Designing a minibinder against a chalcone isomerase family protein

The target was a chalcone isomerase family protein from Catenovulum sediminis, possibly just one domain of it.

Target sequence: MKLLLIFLSIFCLSIGQAEENAKTLTTDTHPEKFWQFVQPTGRAQLKVLFWQVYDAWYYQTNSQQALRLRYLRDFSKNELIKETLQQWKRMELYTDSHQKWLDQLVYIWPDISAGDELTLLIDAQASSYFFYNNQLIGSISAQNFGQDFLMIWLGEEAEYPDVRDQLLGHKSK

Starting 75-residue minibinder: SPEAMFNAVFRRIMRLVRLAERRGDEESLEVLEEIAKKLDEVFDNRDGFDPEEVEEKFEGFMERLEEMEREMASR

The target's site included a stretch from Val48 to Val53, a loop from Arg73 to Ser76, a helix bearing Asn78, Glu79 and Glu83, and a loop with Glu159 and Tyr160. The binder faced it with two helices. All structures and outcomes here were computed, not measured. Each design was made from, and compared with, the best so far, called the parent.

The first design had tryptophan in place of both Leu32 and Ala36 on the binder's second helix, and its predicted interaction was badly undermined. Leu32 had only grazed the target's Leu49, while Ala36 had sat against the target's Phe50 and Trp51. No reliable pose emerged, so crowding was only a plausible explanation.

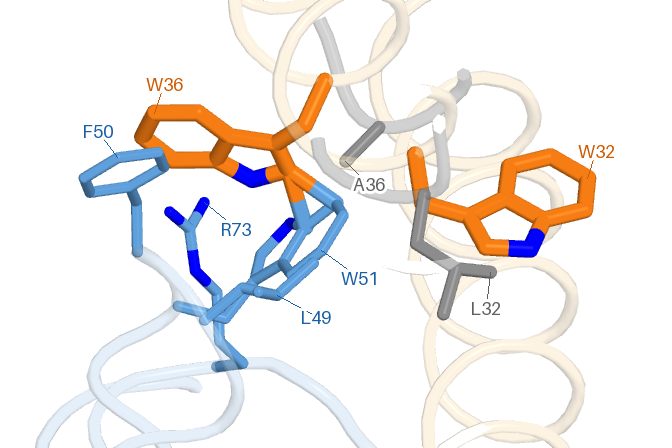
Tryptophan at binder positions 32 and 36 near the target's Leu49, Phe50 and Trp51, with old side chains gray, new ones orange and target residues blue. Each close-up shows one of several predicted models, with close polar atoms joined by dashes; a bond that most other predictions lack is treated as absent in the text.

The binder with alanine in place of Phe10 and glutamate in place of Asp40 roughly matched the parent in predicted binding. Phe10, on the first helix, had touched the target's Trp51, Val53, Arg73 and Phe75; alanine reached only Trp51. Glu40, on the second, kept the hydrogen bond to Trp51 and salt bridge to Arg73 and added packing on the target's Phe50. With the binder's Met14 also meeting Trp51, gains may have offset losses. The parent stayed.

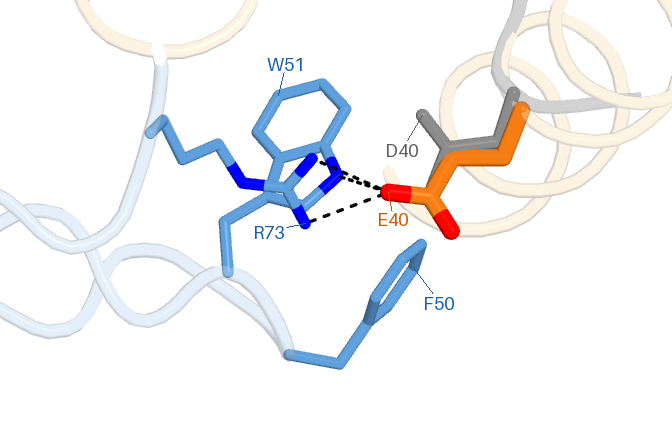
Glutamate in place of Asp40, with the target's Phe50, Trp51 and Arg73.

Putting isoleucine in place of Val17 and glutamate in place of Arg18 left a far weaker predicted binder, with no trustworthy pose. Val17 had rested on the target's Val48 and Leu49, and Arg18 had hydrogen-bonded to the backbone of the target's Glu159. A new acid beside that glutamate could have been repelled, though the isoleucine might also have been responsible.

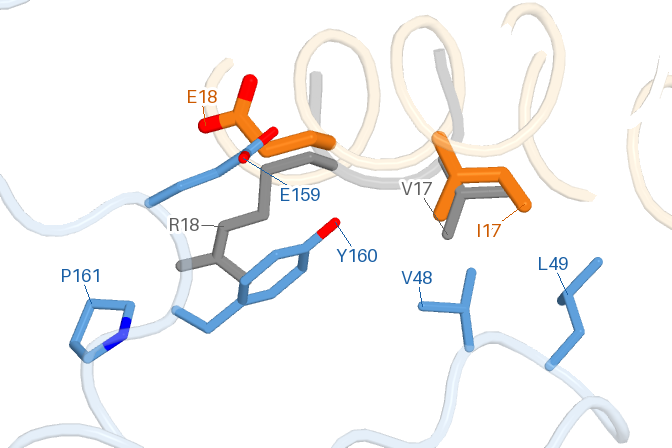
Isoleucine 17 and glutamate 18, with the target's Val48, Leu49, Glu159 and Tyr160.

With serine in place of Asn7 and isoleucine in place of Arg11, predicted affinity rose sharply. Both old side chains had leaned on the target's Glu79. Both new ones did too, but also reached the target's Phe75, and Ser7 hydrogen-bonded to the backbone of the target's Ser76. Arg11's salt bridge to the target's Glu83 was lost, yet the binder's Ala8 now met Glu79, suggesting that a closer fit mattered more. This became the parent.

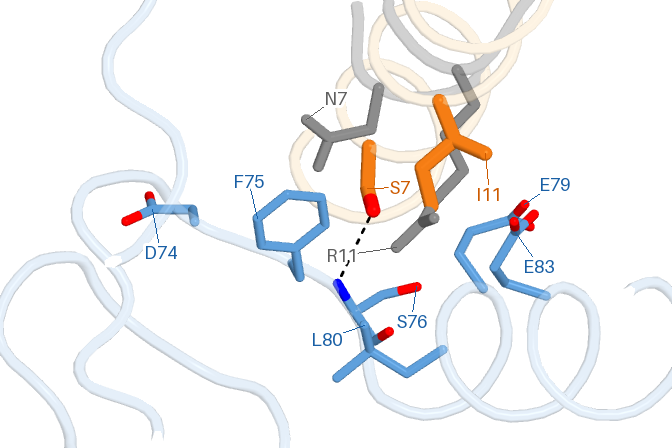
Serine 7 and isoleucine 11, with the target's Phe75, Ser76, Glu79 and Glu83.

Once tyrosine stood in place of Asp40, the modelled interaction was severely weakened, and no dependable pose remained. Aspartate had engaged the target's Trp51 and Arg73, and a bulky neutral ring probably could not reproduce that arrangement.

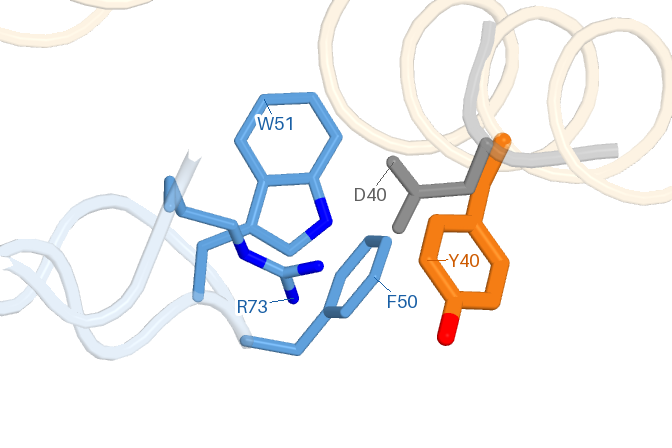
Tyrosine in place of Asp40, with the target's Phe50, Trp51 and Arg73.

The binder with valine in place of Phe10 and Leu39, serine in place of Ile11 and histidine in place of Arg18 fell far short of the parent in predicted binding. Val10 kept only the target's Trp51, which Val39 no longer reached. Ser11 traded packing on the target's Phe75 and Glu79 for a hydrogen bond to Glu79, and His18 lost the backbone bond to the target's Glu159. The combined thinning of contacts was the likely cause.

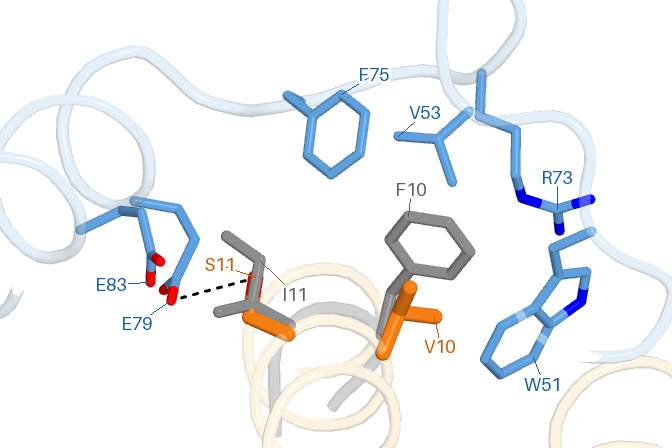
Valine 10 and serine 11, with the target's Trp51, Phe75 and Glu79.

Introducing asparagine in place of Ala36 gave a much weaker predicted binder that could not be placed with confidence. This substitution was made alone, suggesting that the spot against the target's Phe50 and Trp51 had no room for a larger, polar group.

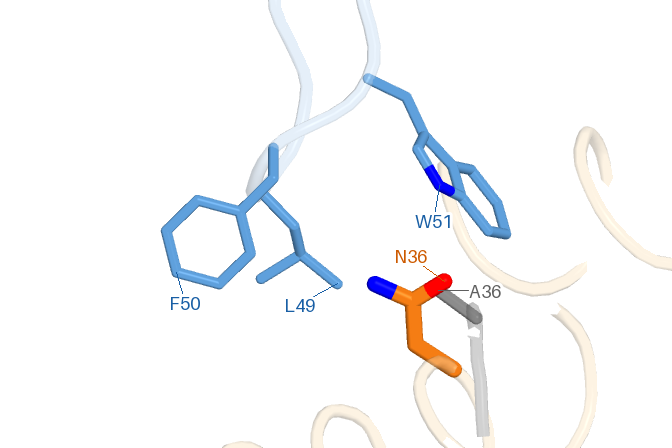
Asparagine in place of Ala36, with the target's Leu49, Phe50 and Trp51.

With valine in place of Ala36, predicted affinity dropped steeply. Valine still touched the target's Phe50 and Trp51, so the contacts did not explain the loss. Since it is nonpolar like alanine, its size or branching, which helices also tolerate poorly, was the likelier problem.

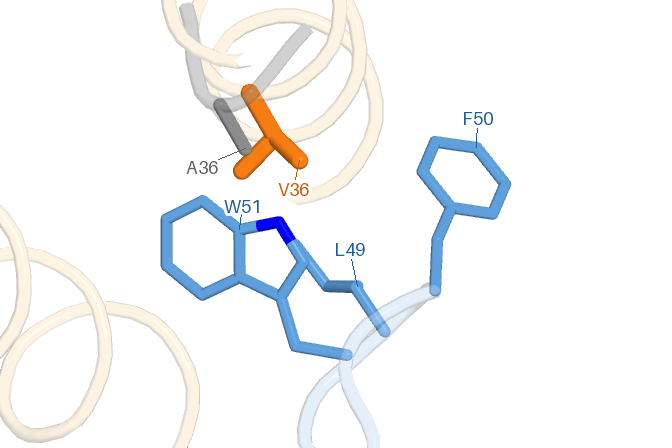
Valine in place of Ala36, with the target's Leu49, Phe50 and Trp51.

Once serine stood in place of Glu33 and valine in place of Asp40, the predicted interaction was greatly weakened. Ser33 scarcely reached the target's Leu49 and Phe50, which glutamate had lain against. Val40 packed on the target's Phe50 and Trp51 but could form neither the hydrogen bond to Trp51 nor the salt bridge to Arg73. That fitted a need for polar bonds at position 40, although serine may have contributed.

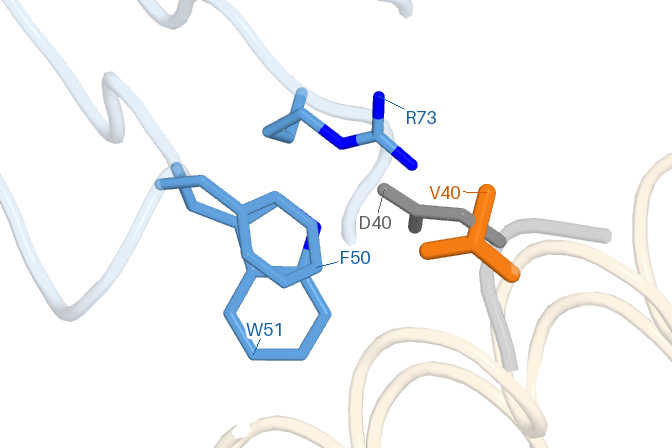
Valine in place of Asp40, with the target's Phe50, Trp51 and Arg73.

The binder with aspartate in place of Ala4 was predicted to outbind the parent. Alanine, near the start of the first helix, had only brushed the target's Ser76 and Glu79. Aspartate hydrogen-bonded to the target's Ser76 and Asn78, apparently outweighing Ser7's lost contact with the target's Phe75. This became the parent.

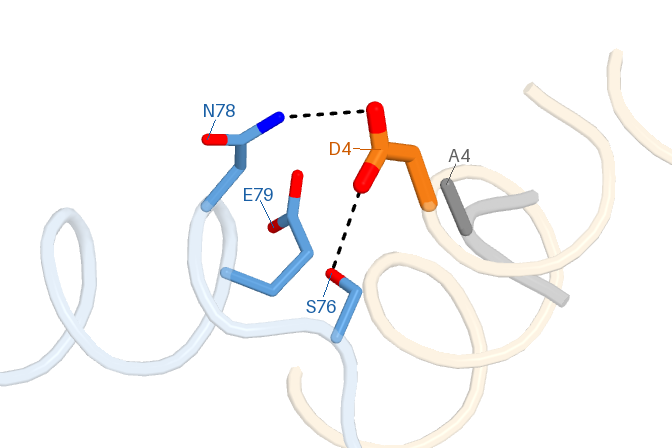
Aspartate in place of Ala4, with the target's Ser76, Asn78 and Glu79.

Swapping in leucine in place of Glu3 and phenylalanine in place of Met14 left an about equally good predicted binder. Glu3 had hardly touched the target, whereas Leu3 lay along its Asp74, Phe75, Ser76 and Asp111. Phe14 added the target's Phe75 to methionine's partners, Val48, Trp51 and Val53. However, the binder's Phe10 lost Val53 and Phe75, so the two rings may have competed for space. The parent was kept.

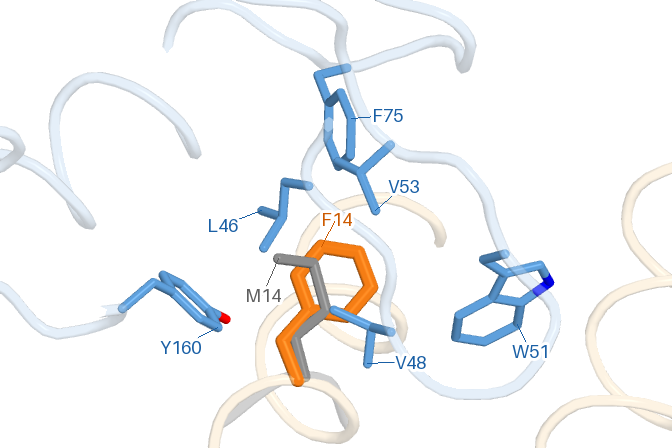
Phenylalanine in place of Met14, with the target's Val48, Trp51, Val53 and Phe75.

With isoleucine in place of Glu3, glutamate in place of Asp4, leucine in place of Arg18 and glycine in place of Leu29, predicted affinity was maintained. Ile3 gained packing on the target's Phe75, Ser76 and Asp111, while Glu4 hydrogen-bonded to the target's Asn78 but no longer to Ser76. Leu18 still packed on the target's Glu159 and Tyr160, and the binder's Arg22 took over the bond to Glu159's backbone. Position 29 stayed marginal. None of these was carried forward.

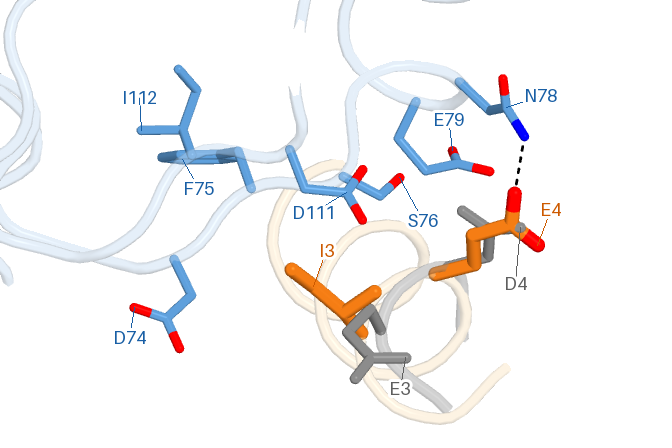
Isoleucine 3 and glutamate 4, with the target's Phe75, Ser76, Asn78 and Asp111.

Once leucine stood in place of Glu3, alanine in place of Met5, glutamine in place of Phe10 and lysine in place of Arg15, the predicted interaction was strengthened. Gln10 kept packing on the target's Trp51 and Phe75 while adding hydrogen bonds, impossible for a phenyl ring, to the target's Arg73 and Asp74 backbone. Lys15 paired with the target's Glu159 as well as Glu83. Leu3 covered the target's Phe75, Ser76 and Asp111, and position 5 still made no steady contact. The credit could not be divided, and all four entered the new parent.

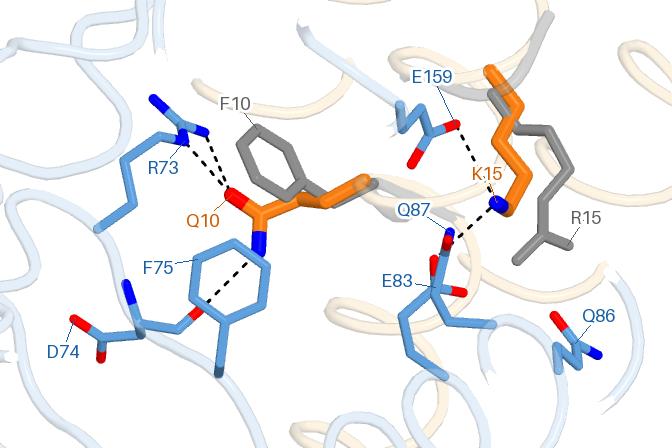
Glutamine 10 and lysine 15, with the target's Arg73, Asp74, Phe75, Glu83 and Glu159.

The binder with tyrosine in place of Phe6, glycine in place of Ala36, asparagine in place of Asp40 and leucine in place of Phe43 underperformed the parent in predicted binding. Tyr6 gained a hydrogen bond to the target's Arg73, but Asn40 reduced the salt bridge there to a hydrogen bond. Gly36 nearly lost the target's Phe50 and Trp51, and Leu43 let go of the target's Asp74. Any of these losses could have mattered.

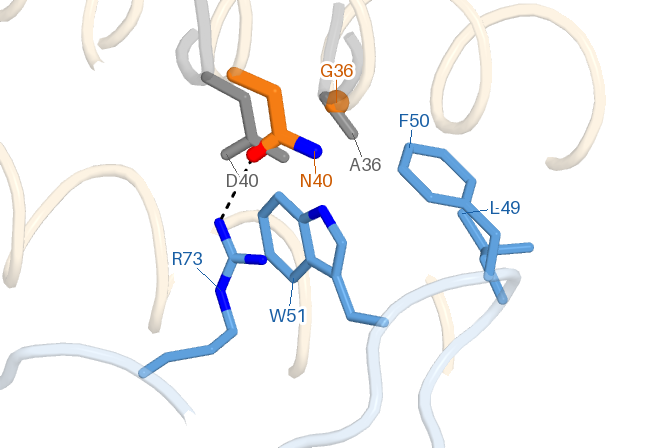
Asparagine 40 and glycine 36, with the target's Phe50, Trp51 and Arg73.

Putting phenylalanine in place of Met14, this time alone, left predicted binding about as good as before. The ring again added the target's Phe75 to methionine's contacts, but the binder's Ile11 lost that residue, suggesting that packing was merely redistributed. Met14 stayed.

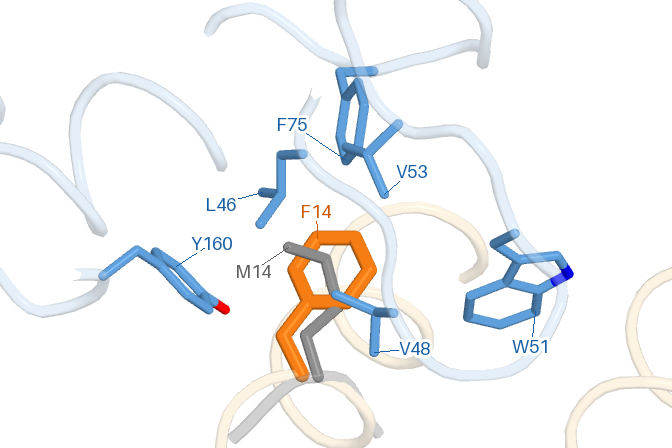
Phenylalanine in place of Met14, with the target's Val48, Trp51, Val53 and Phe75.

With isoleucine in place of Arg18 and valine in place of Glu33, predicted affinity held roughly level. Ile18 gave up the backbone bond to the target's Glu159 but packed on it and Tyr160. Val33 touched the target's Leu49 as well as Phe50. Nonpolar contact seemed an adequate replacement at these positions, and the parent stood.

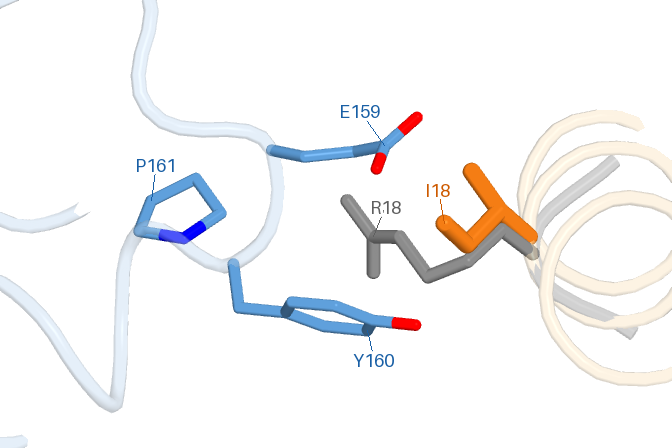
Isoleucine in place of Arg18, with the target's Glu159, Tyr160 and Pro161.

Once threonine stood in place of Ser7, phenylalanine in place of Met14, isoleucine in place of Arg18 and alanine in place of Glu33, the predicted interaction was essentially preserved. Thr7 kept serine's packing and its bond to the target's Ser76 backbone, as a similar small hydroxyl side chain might. Phe14 and Ile18 made the same contacts as before, and Ala33 touched the target's Leu49 instead of Phe50. The parent was retained.

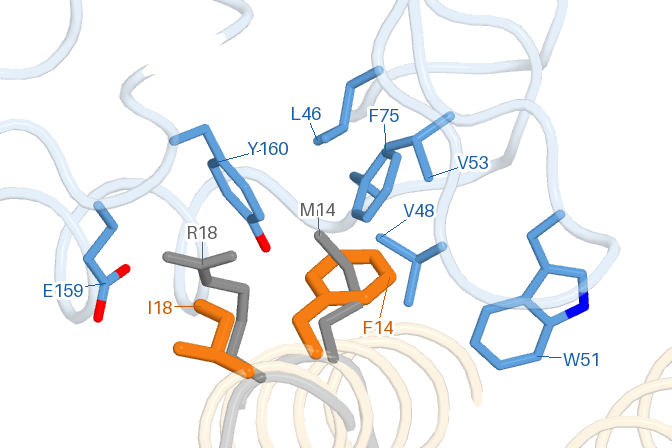
Phenylalanine 14 and isoleucine 18, with the target's Trp51, Phe75, Glu159 and Tyr160.

The best design therefore carried Leu3, Asp4, Ala5, Ser7, Gln10, Ile11 and Lys15, all on the first helix. It had a confidently modelled interface and was predicted to bind far better than the starting binder.

Final sequence: SPLDAFSAVQIRIMKLVRLAERRGDEESLEVLEEIAKKLDEVFDNRDGFDPEEVEEKFEGFMERLEEMEREMASR

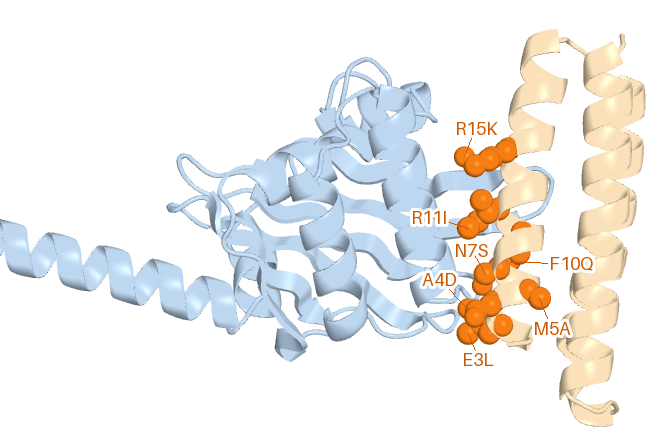
The final complex, with the target pale blue, the binder pale orange and side chains that differ from the start as orange spheres.

On the binder's first helix, the predictions favored a small hydroxyl side chain at 7 together with isoleucine at 11, against the target's Phe75 and Glu79, and aspartate at 4 for the target's Ser76 and Asn78. Leucine at 3, glutamine at 10 and lysine at 15 were favored as part of a group. Methionine and phenylalanine served equally at 14, and positions 18 and 33 accepted some nonpolar replacements.

On the second helix, the predictions favored alanine at 36 against the target's Phe50 and Trp51, and an acid at 40 for the target's Trp51 and Arg73. They argued against anything larger at 36 and against tyrosine at 40. Less certainly, since these came in combinations, they disfavored glycine at 36, other neutral residues at 40 and an acid at 18 beside the target's Glu159.